# Mutating a nanobody against a Jiella head-tail adaptor protein

The starting design is a 113-residue nanobody that sits mainly against the strands of a head-tail adaptor protein from Jiella.

Target sequence: MAEAGLLNERIAFDEKVATQGEGGGTVSGFAEQFVVAARRRYLRGGEGVQAARLEGRQPVVLTIRRSSQSQGITPEWRARDARSGVVYEIRSVEPSEDRRDLDLLCEVENP

Starting nanobody: DVQLQASGGGSVQAGGSLRLSCVASQNLSTITTMGWYRQVPGSQRERVALIWYDYTRYAGSVEGRFTISRDNAKNSIYLQMNNLKPEDSAVYYCRASDGTTYWGQGTQVTVSS

Predicted starting complex, target first:
């Protein structure tokens, strides 16, 4: 379907969590919170995008439906392609104009 | 910390144009996103426009009439507002984020019918 096809990627969202290490200190990790359909759009134009790509960073916008699940996403979380395992570093979480969606302004590190 | 100075507000008749400017105290290359918001007394601030790299978004009520742009050499963003309507009257604020959100001082835009 055209509308469902627009959100045809599956993206997992992992919350950054702190757990207690063996020495009693705190260690950081990620815990998967949910997997949702998303639209993925790579930014390709402009000198800033070209400079980022030369540094191994690809700017990408992920669009998901706004929901009770997605309201907790912060830039400390990460997004992850559920099929390929590619990790997206979340830089900003922006509501869409129609308030039905969230745009996640992300970068992919490509080593 | 980022400091932001907004200017360019004023009074115009409906159908007129204004250009808002916002100057940042830091090099824009360290700023993740920038944008314009507006607020009418008694209401929450609403996003008008956002810019990140060449990604832009606009409020539906202003799409086609307003244009956000960026000049990194001047550490500035702009909002070109064309075909202004009385409902565009508000205090306009610029916003920047580098992980932390910063707000500029407001500049008043008043559109008379």
């Amino acid at each position: 379907m055209a509308e469902a096809g627009l959100l045809n990627e599956r993206i997992a969202f992992d919350e950054k969590v702190a757990t207690q290490g063996e020495g009693g200190g705190t260690v950081s990790g990620f815990a998967e919170q949910f997997v949702v359909a998303a639209r993925r759009r790579y930014l390709r134009g402009g000198e800033g995008v070209q400079a980022a790509r030369l540094e191994g960073r690809q700017p990408v916008v992920l669009t998901i439906r706004r929901s009770s699940q997605s309201q907790g996403i912060t830039p400390e979380w990460r997004a992850r392609d559920a099929r390929s395992g590619v990790v997206y570093e979340i830089r900003s979480v922006e509501p869409s104009e129609d308030r039905r969606d969230l745009d996640l302004l992300c970068e992919v590190e490509n080593p | 910390d980022v400091q932001l100075q907004a200017s360019g507000g004023g009074s115009v008749q409906a159908g007129g144009s204004l250009r808002l400017s916002c100057v940042a105290s830091q090099n824009l290359s360290t700023i993740t996103t920038m944008g314009w918001y507006r607020q009418v007394p008694g209401s929450q601030r609403e996003r008008v426009a956002l810019i990140w790299y060449d990604y832009t978004r606009y409020a539906g009520s202003v799409e086609g009439r307003f244009t956000i742009s960026r000049d990194n050499a001047k550490n500035s963003i702009y909002l070109q507002m064309n075909n202004l309507k009385p409902e565009d009257s508000a205090v306009y604020y610029c916003r920047a984020s580098d992980g932390t959100t910063y707000w500029g001082q407001g500049t008043q835009v008043t559109v008379s019918s």

Both chains are numbered sequentially, with no antibody numbering scheme. Every structure and outcome here is a prediction, and none rests on a binding measurement.

The nanobody's CDR2 loop lays Trp52, Tyr53 and Tyr55 over a largely nonpolar target patch around Leu43, Pro59 and Leu105. Framework Arg47 and CDR3 Arg95 form salt bridges with the target's Glu94, while Thr32 in CDR1 rests against the target's Arg91. Each variant is compared with the reference, meaning the best design so far.

## L50E

Leu50, in the binder's CDR2, packs against the target's Glu94. Changing it to glutamate is a probable impairment, and a large one. No convincing model of the complex emerges. The likely problem is that a negative charge replaces a nonpolar contact right beside another acid.

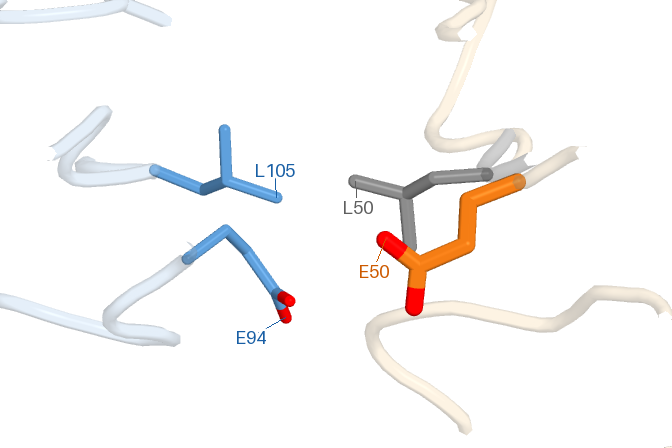
L50E near the target's Glu94 and Leu105, with the old side chain gray, the new one orange and target residues blue. Only one of the repeated predictions is pictured each time, with dashes for its possible hydrogen bonds; the text follows the consensus of the predictions, so the two can differ.

## Y53V + Y58I

In CDR2, Tyr53 touches the target's Leu43, Gly48, Val49, Ala52 and Pro59 and hydrogen bonds to its Arg57 and Glu107. Tyr58 only grazes target Glu97. For this variant, predicted affinity falls.

Val53 keeps just Leu43, Val49 and Pro59, and Ile58 stays peripheral. The binder shifts, gaining a salt bridge from its Asp54 to target Arg41 but losing the one from its Arg95 to Glu94. Valine's shorter reach is a plausible cause, though the mutations are not separated.

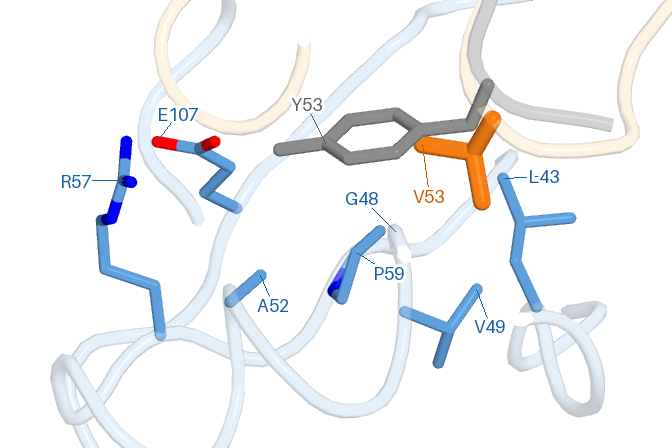
Y53V among the target's Leu43, Gly48, Val49, Ala52, Arg57, Pro59 and Glu107.

## T33V

Thr33, in CDR1, makes only glancing contact with the target's Ser92, Glu94 and Leu105. With valine there, predicted affinity climbs.

Val33 packs against Ser92 and Leu105. Swapping threonine's hydroxyl for a methyl keeps the shape and probably suits the neighboring leucine better. T33V joins the reference.

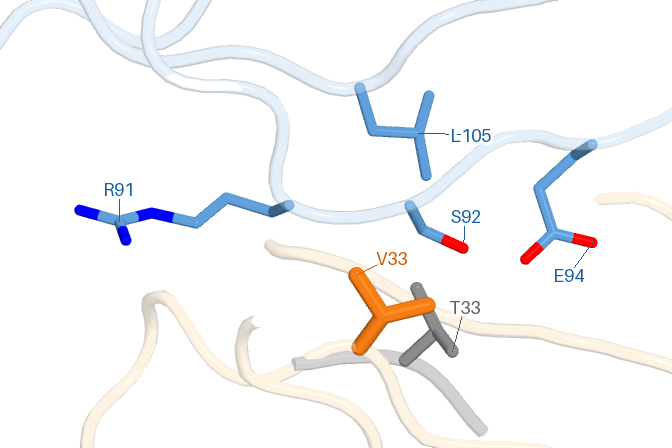
T33V beside the target's Arg91, Ser92, Glu94 and Leu105.

## Y53L + Y55I

Tyr53 spans the target surface from Leu43 to Glu107, while its CDR2 neighbor Tyr55 covers target Leu43, Val61 and Leu105 and hydrogen bonds to Asp103. Replacing both is probably a severe setback for binding.

The binder no longer settles into a reliable position. Leucine and isoleucine are hydrophobic but lack tyrosine's flat face and hydroxyl, so greasiness alone seems insufficient for this pair.

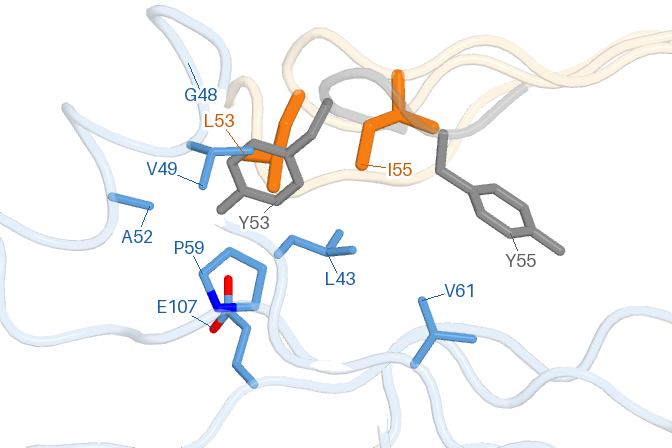
Y53L + Y55I with the target's Leu43, Gly48, Val49, Ala52, Pro59, Val61 and Glu107.

## R57S + Y58R

The binder's Arg57, in CDR2, forms a salt bridge with target Asp103 but also sits near the like-charged Arg41. Tyr58 brushes target Glu97. Relative to the reference, this variant's modelled affinity drops.

Ser57 and Arg58 both merely skim Glu97, and binder Ile31 loses its contact with target Glu107. Moving the positive charge along by one position apparently gives up a salt bridge without making another.

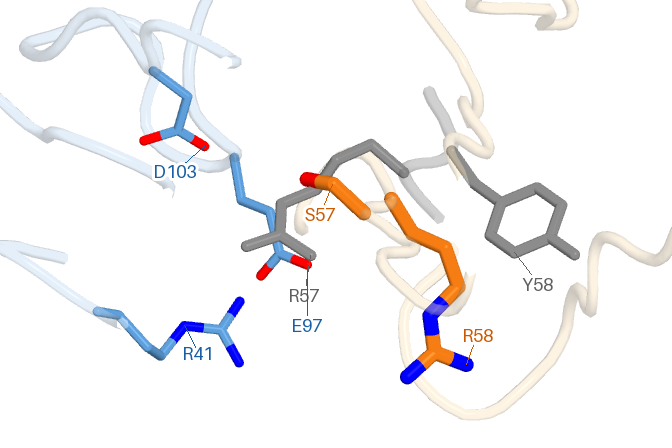
R57S + Y58R near the target's Arg41, Glu97 and Asp103.

## Y53H

Tyr53 packs against five target residues and hydrogen bonds to Glu107. With histidine in its place, predicted affinity drops steeply.

His53 retains Gly48, Val49 and Pro59 but loses Leu43, Ala52 and the hydrogen bond. Binder Ile31 also leaves Glu107. A smaller, more polar ring probably cannot both cover this surface and reach the acid.

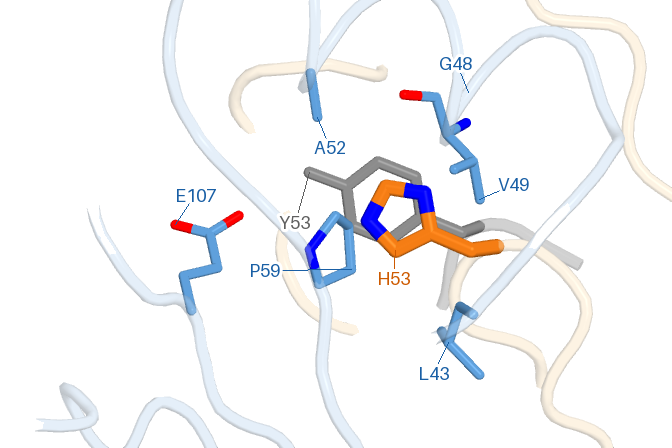
Y53H among the target's Leu43, Gly48, Val49, Ala52, Pro59 and Glu107.

## D54G + R57E

Asp54, in CDR2, lightly touches the target's Leu43, Gly45 and Val49, and binder Arg57 pairs with target Asp103. Together these mutations are a probable major impairment.

Gly54 makes no lasting contact, and Glu57 puts a negative charge near Asp103. Binder Tyr55 trades its hydrogen bond to Asp103 for one to Arg41 and loses Leu105. Repulsion could be responsible, as could a loop loosened by glycine.

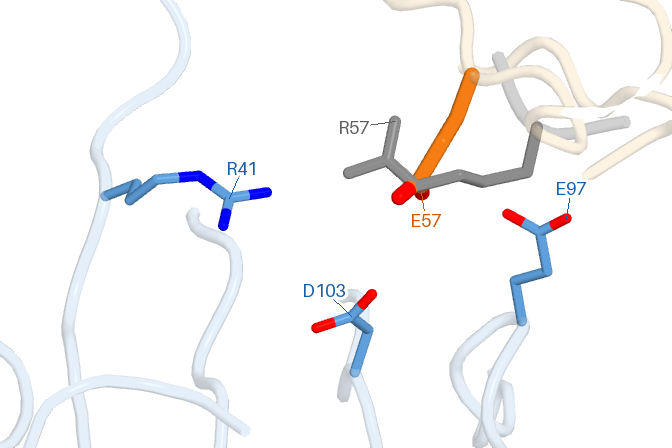
R57E near the target's Arg41, Glu97 and Asp103.

## D98N

Asp98, in CDR3, sits at the edge of contact with the target's Arg91. For the asparagine variant, computed affinity stays about level.

Asn98 is equally marginal, which suggests the charge contributes little. Binder Gly99 gains a backbone-to-backbone hydrogen bond with Arg91, and Leu50 reaches target Leu105, but the reference stays as it is.

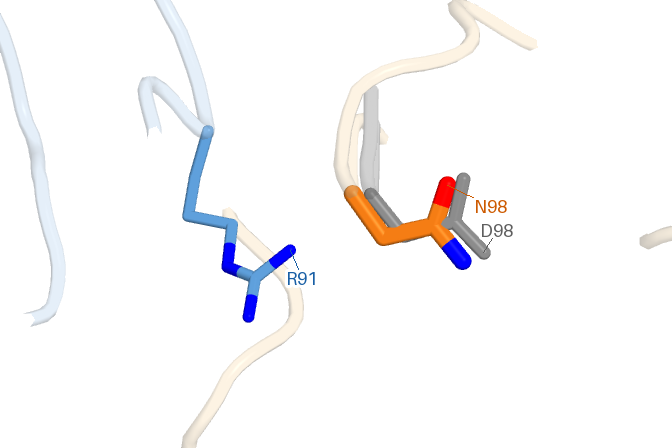
D98N beside the target's Arg91.

## I31F + W52F

Ile31, in CDR1, packs against target Glu107. Trp52, in CDR2, lies on the target's Leu43, Pro59, Val60, Leu105 and Cys106. With phenylalanine at both positions, predicted affinity rises.

Phe31 has no consistent target contact, while Phe52 keeps most of tryptophan's partners and exchanges Val60 for Val61. Binder Arg95 adds a hydrogen bond to target Ser92. The smaller ring may sit more neatly in this patch, but neither mutation is tested alone. Both enter the reference.

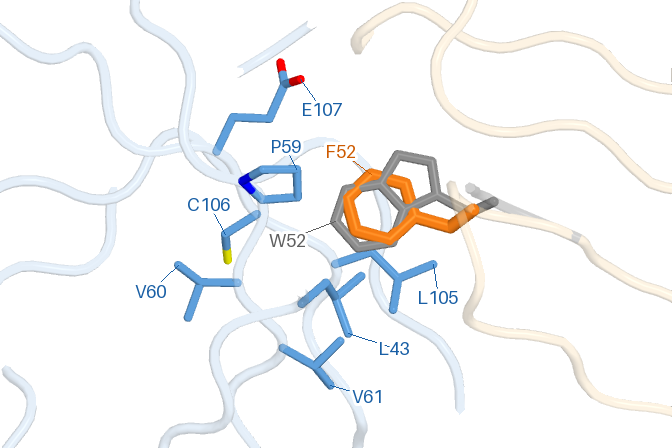
W52F among the target's Leu43, Pro59, Val60, Val61, Leu105, Cys106 and Glu107.

## Y55W + D98N

Tyr55 packs on the target's Leu43, Val61, Asp103 and Leu105 and hydrogen bonds to Asp103, while Asp98 just brushes Arg91. This pair is a probable improvement.

Trp55 keeps all four packing partners without the hydrogen bond, and binder Arg57 loses its salt bridge to Asp103. Asn98 remains peripheral, and the Gly99 backbone bond to Arg91 appears again. D98N alone made little difference on an earlier reference, so the broader ring is the likelier contributor. Both are carried forward.

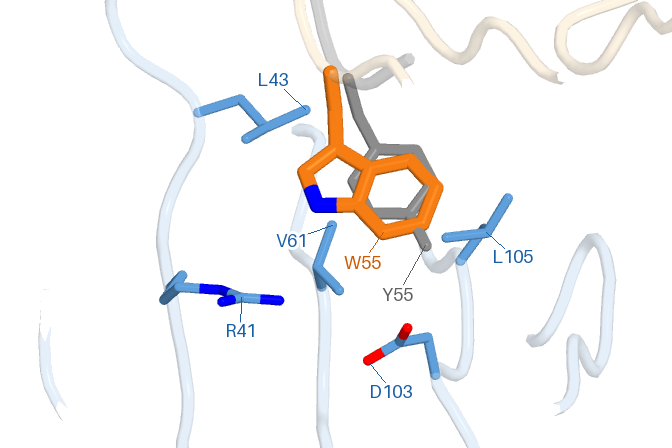
Y55W with the target's Arg41, Leu43, Val61, Asp103 and Leu105.

## F52M + R95K

Phe52 fills the target patch between Leu43 and Cys106. Arg95, in CDR3, engages both Ser92 and Glu94 on the target. For this variant, expected affinity declines.

Met52 touches Pro59, Leu105 and Glu107 but gives up Leu43, Val61 and Cys106. Lys95 holds Glu94 but not Ser92. Despite new contacts elsewhere, binder Arg47 loses its salt bridge and Trp55 part of its packing. Either swap may matter, since each replaces a flat group with a flexible chain end.

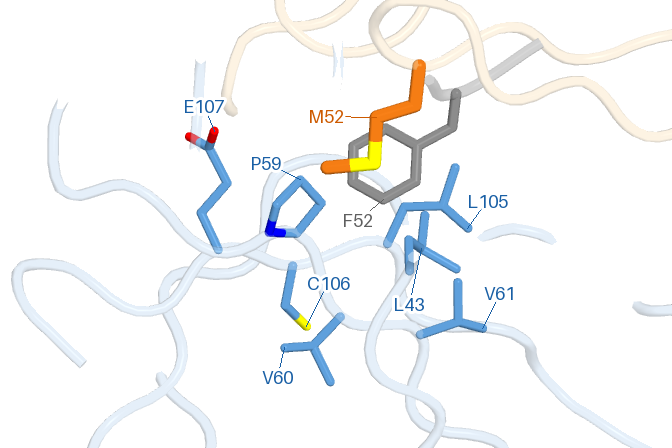
F52M among the target's Leu43, Pro59, Val60, Val61, Leu105, Cys106 and Glu107.

## D54K

Asp54 has only faint contact with the target's Leu43, Gly45 and Val49. When its charge is reversed, predicted affinity is essentially preserved.

Lys54 just skims target Gly45 and Gly46. Neither side chain has a charged partner, which probably explains the indifference. The reference keeps Asp54.

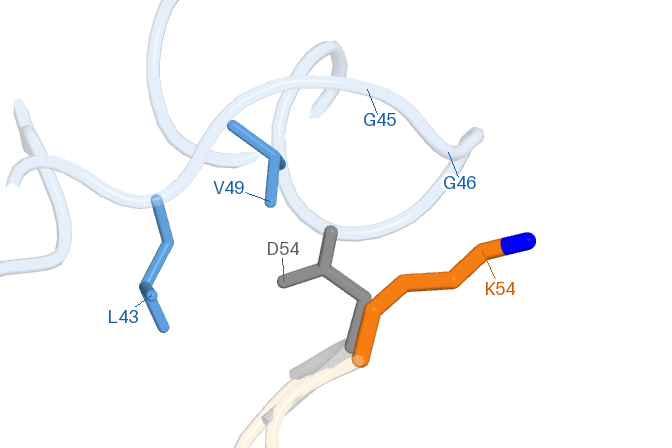
D54K near the target's Leu43, Gly45, Gly46 and Val49.

## F52A

Phe52 contacts the target's Leu43, Pro59, Val61, Leu105 and Cys106. Trimming it to alanine probably weakens binding severely.

Ala52 in the binder reaches only Leu105. Its neighbor Tyr53 loses the target's Ala52 and Arg57, and Val33 loses Ser92. The ring seems both to fill space and to hold nearby binder residues in position.

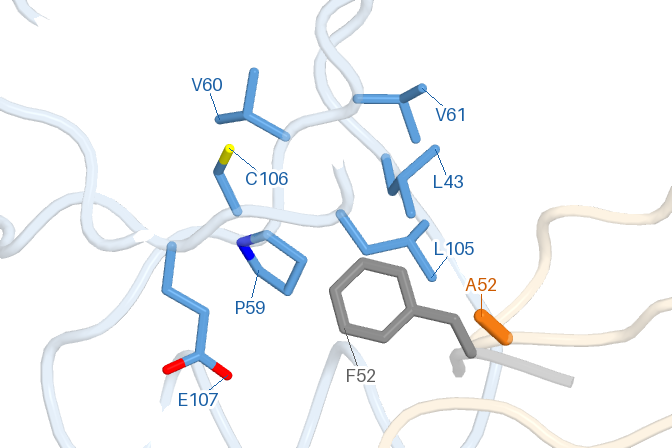
F52A among the target's Leu43, Pro59, Val60, Val61, Leu105, Cys106 and Glu107.

## L50M

Leu50 rests against target Glu94. For the methionine variant, predicted affinity falls.

Met50 keeps that contact, but three others disappear: binder Phe52 with Cys106, Arg95 with Ser92, and Gly99 with Arg91. Leucine's compact, branched shape may support the surrounding interface in a way a longer chain cannot.

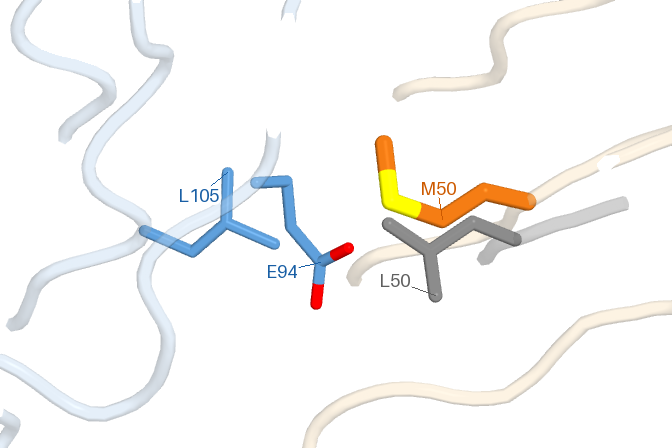
L50M near the target's Glu94 and Leu105.

## R95H

Binder Arg95 forms a hydrogen bond to target Ser92 and a salt bridge to Glu94. With histidine there, modelled affinity plunges.

His95 finds no steady partner, and the Gly99 backbone bond to Arg91 goes too. Histidine is shorter and mostly uncharged at neutral pH, so it probably cannot anchor CDR3 to the acid.

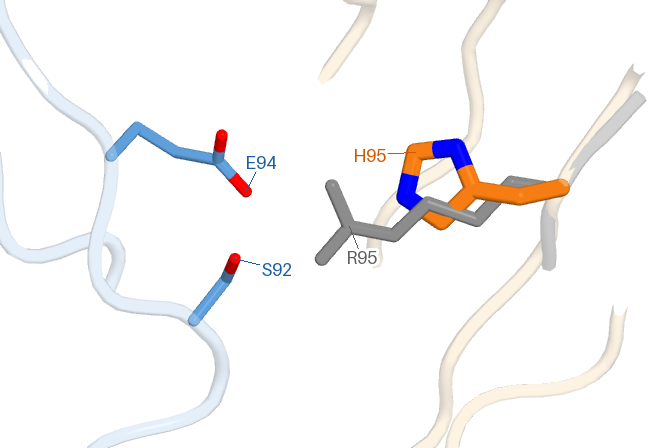
R95H beside the target's Ser92 and Glu94.

## R95K + G99Q

In CDR3, Arg95 holds the target's Ser92 and Glu94, and Gly99 bonds to the backbone of Arg91. Mutating both is a probable large loss.

Neither Lys95 nor Gln99 stays in contact, although binder Arg57 regains its bridge to target Asp103. Lysine did reach Glu94 in the F52M + R95K variant, so glutamine may be disturbing a backbone shape that glycine allows. That remains an inference without G99Q alone.

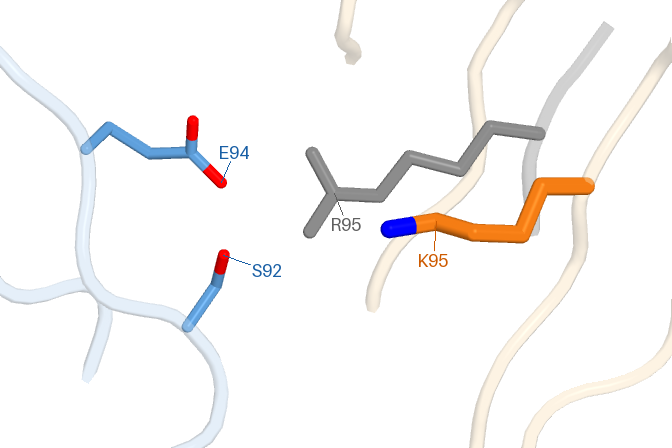
R95K beside the target's Ser92 and Glu94.

## Y53S

In the current reference, Tyr53 packs on the target's Leu43, Gly48, Val49, Ala52, Pro59 and Glu107 and hydrogen bonds to its Arg57 and Glu107. The serine variant's predicted affinity falls sharply.

Ser53 touches only Leu43 and Pro59 and makes neither hydrogen bond. A hydroxyl appears to be of little use without the ring that carries it across the target surface.

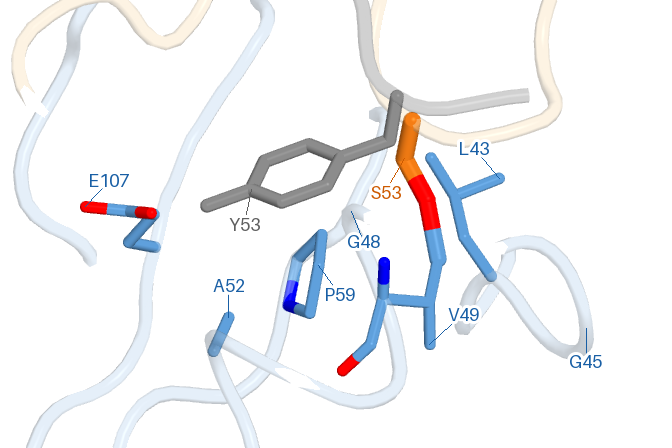
Y53S with the target's Leu43, Gly45, Gly48, Val49, Ala52, Pro59 and Glu107.

## L50K + D54G

Leu50 packs against target Glu94, and Asp54 sits at the fringe near target Leu43, Gly45 and Val49. With both changed, computed affinity ends up far lower.

Lys50 does form a salt bridge with Glu94, while Gly54 drops out of contact. As with L50M, the binder's hydrogen bonds from Arg95 to Ser92 and from Gly99 to Arg91 vanish. Leucine's shape may matter more than charge pairing, though D54G could share the blame.

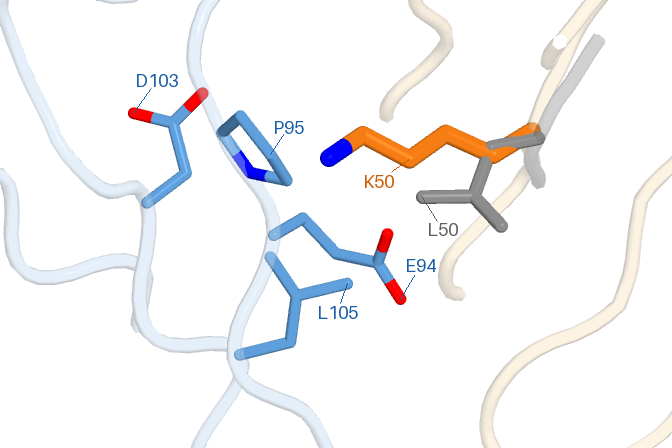
L50K near the target's Glu94, Pro95, Asp103 and Leu105.

## The final design and what the target wants

The best design carries I31F + T33V + W52F + Y55W + D98N. Its modelled interface is confident, and it is predicted to bind far better than the start.

Final nanobody: DVQLQASGGGSVQAGGSLRLSCVASQNLSTFTVMGWYRQVPGSQRERVALIFYDWTRYAGSVEGRFTISRDNAKNSIYLQMNNLKPEDSAVYYCRASNGTTYWGQGTQVTVSS

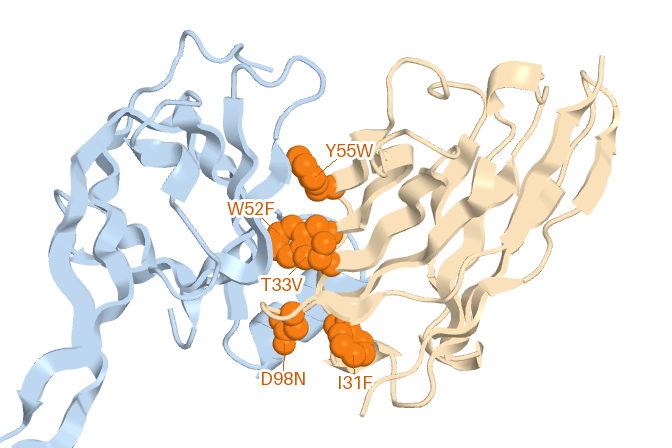
The final complex, with the target pale blue, the binder pale orange and the side chains that differ from the start as orange spheres.

The predictions favor three aromatic CDR2 side chains over the target's Leu43, Pro59, Val61 and Leu105. The best combination has phenylalanine at binder position 52, tyrosine at 53 and tryptophan at 55. Tyr53 also reaches the target's Arg57 and Glu107, and every variant replacing it fares worse. Next to this cluster, a small nonpolar valine suits position 33.

Around the target's Glu94, the models favor leucine at binder position 50 and arginine at 95, with Arg47 supplying a second salt bridge. Glycine at 99 accompanies a backbone bond to target Arg91. The fringe is more forgiving, accepting lysine at 54 and asparagine at 98.

The predictions argue against small or nonaromatic replacements in the CDR2 cluster, any of the tested substitutes for Leu50 or Arg95, and new acids beside the target's Glu94 or Asp103. Glycine at 54 also deserves caution, although it appears only alongside other mutations.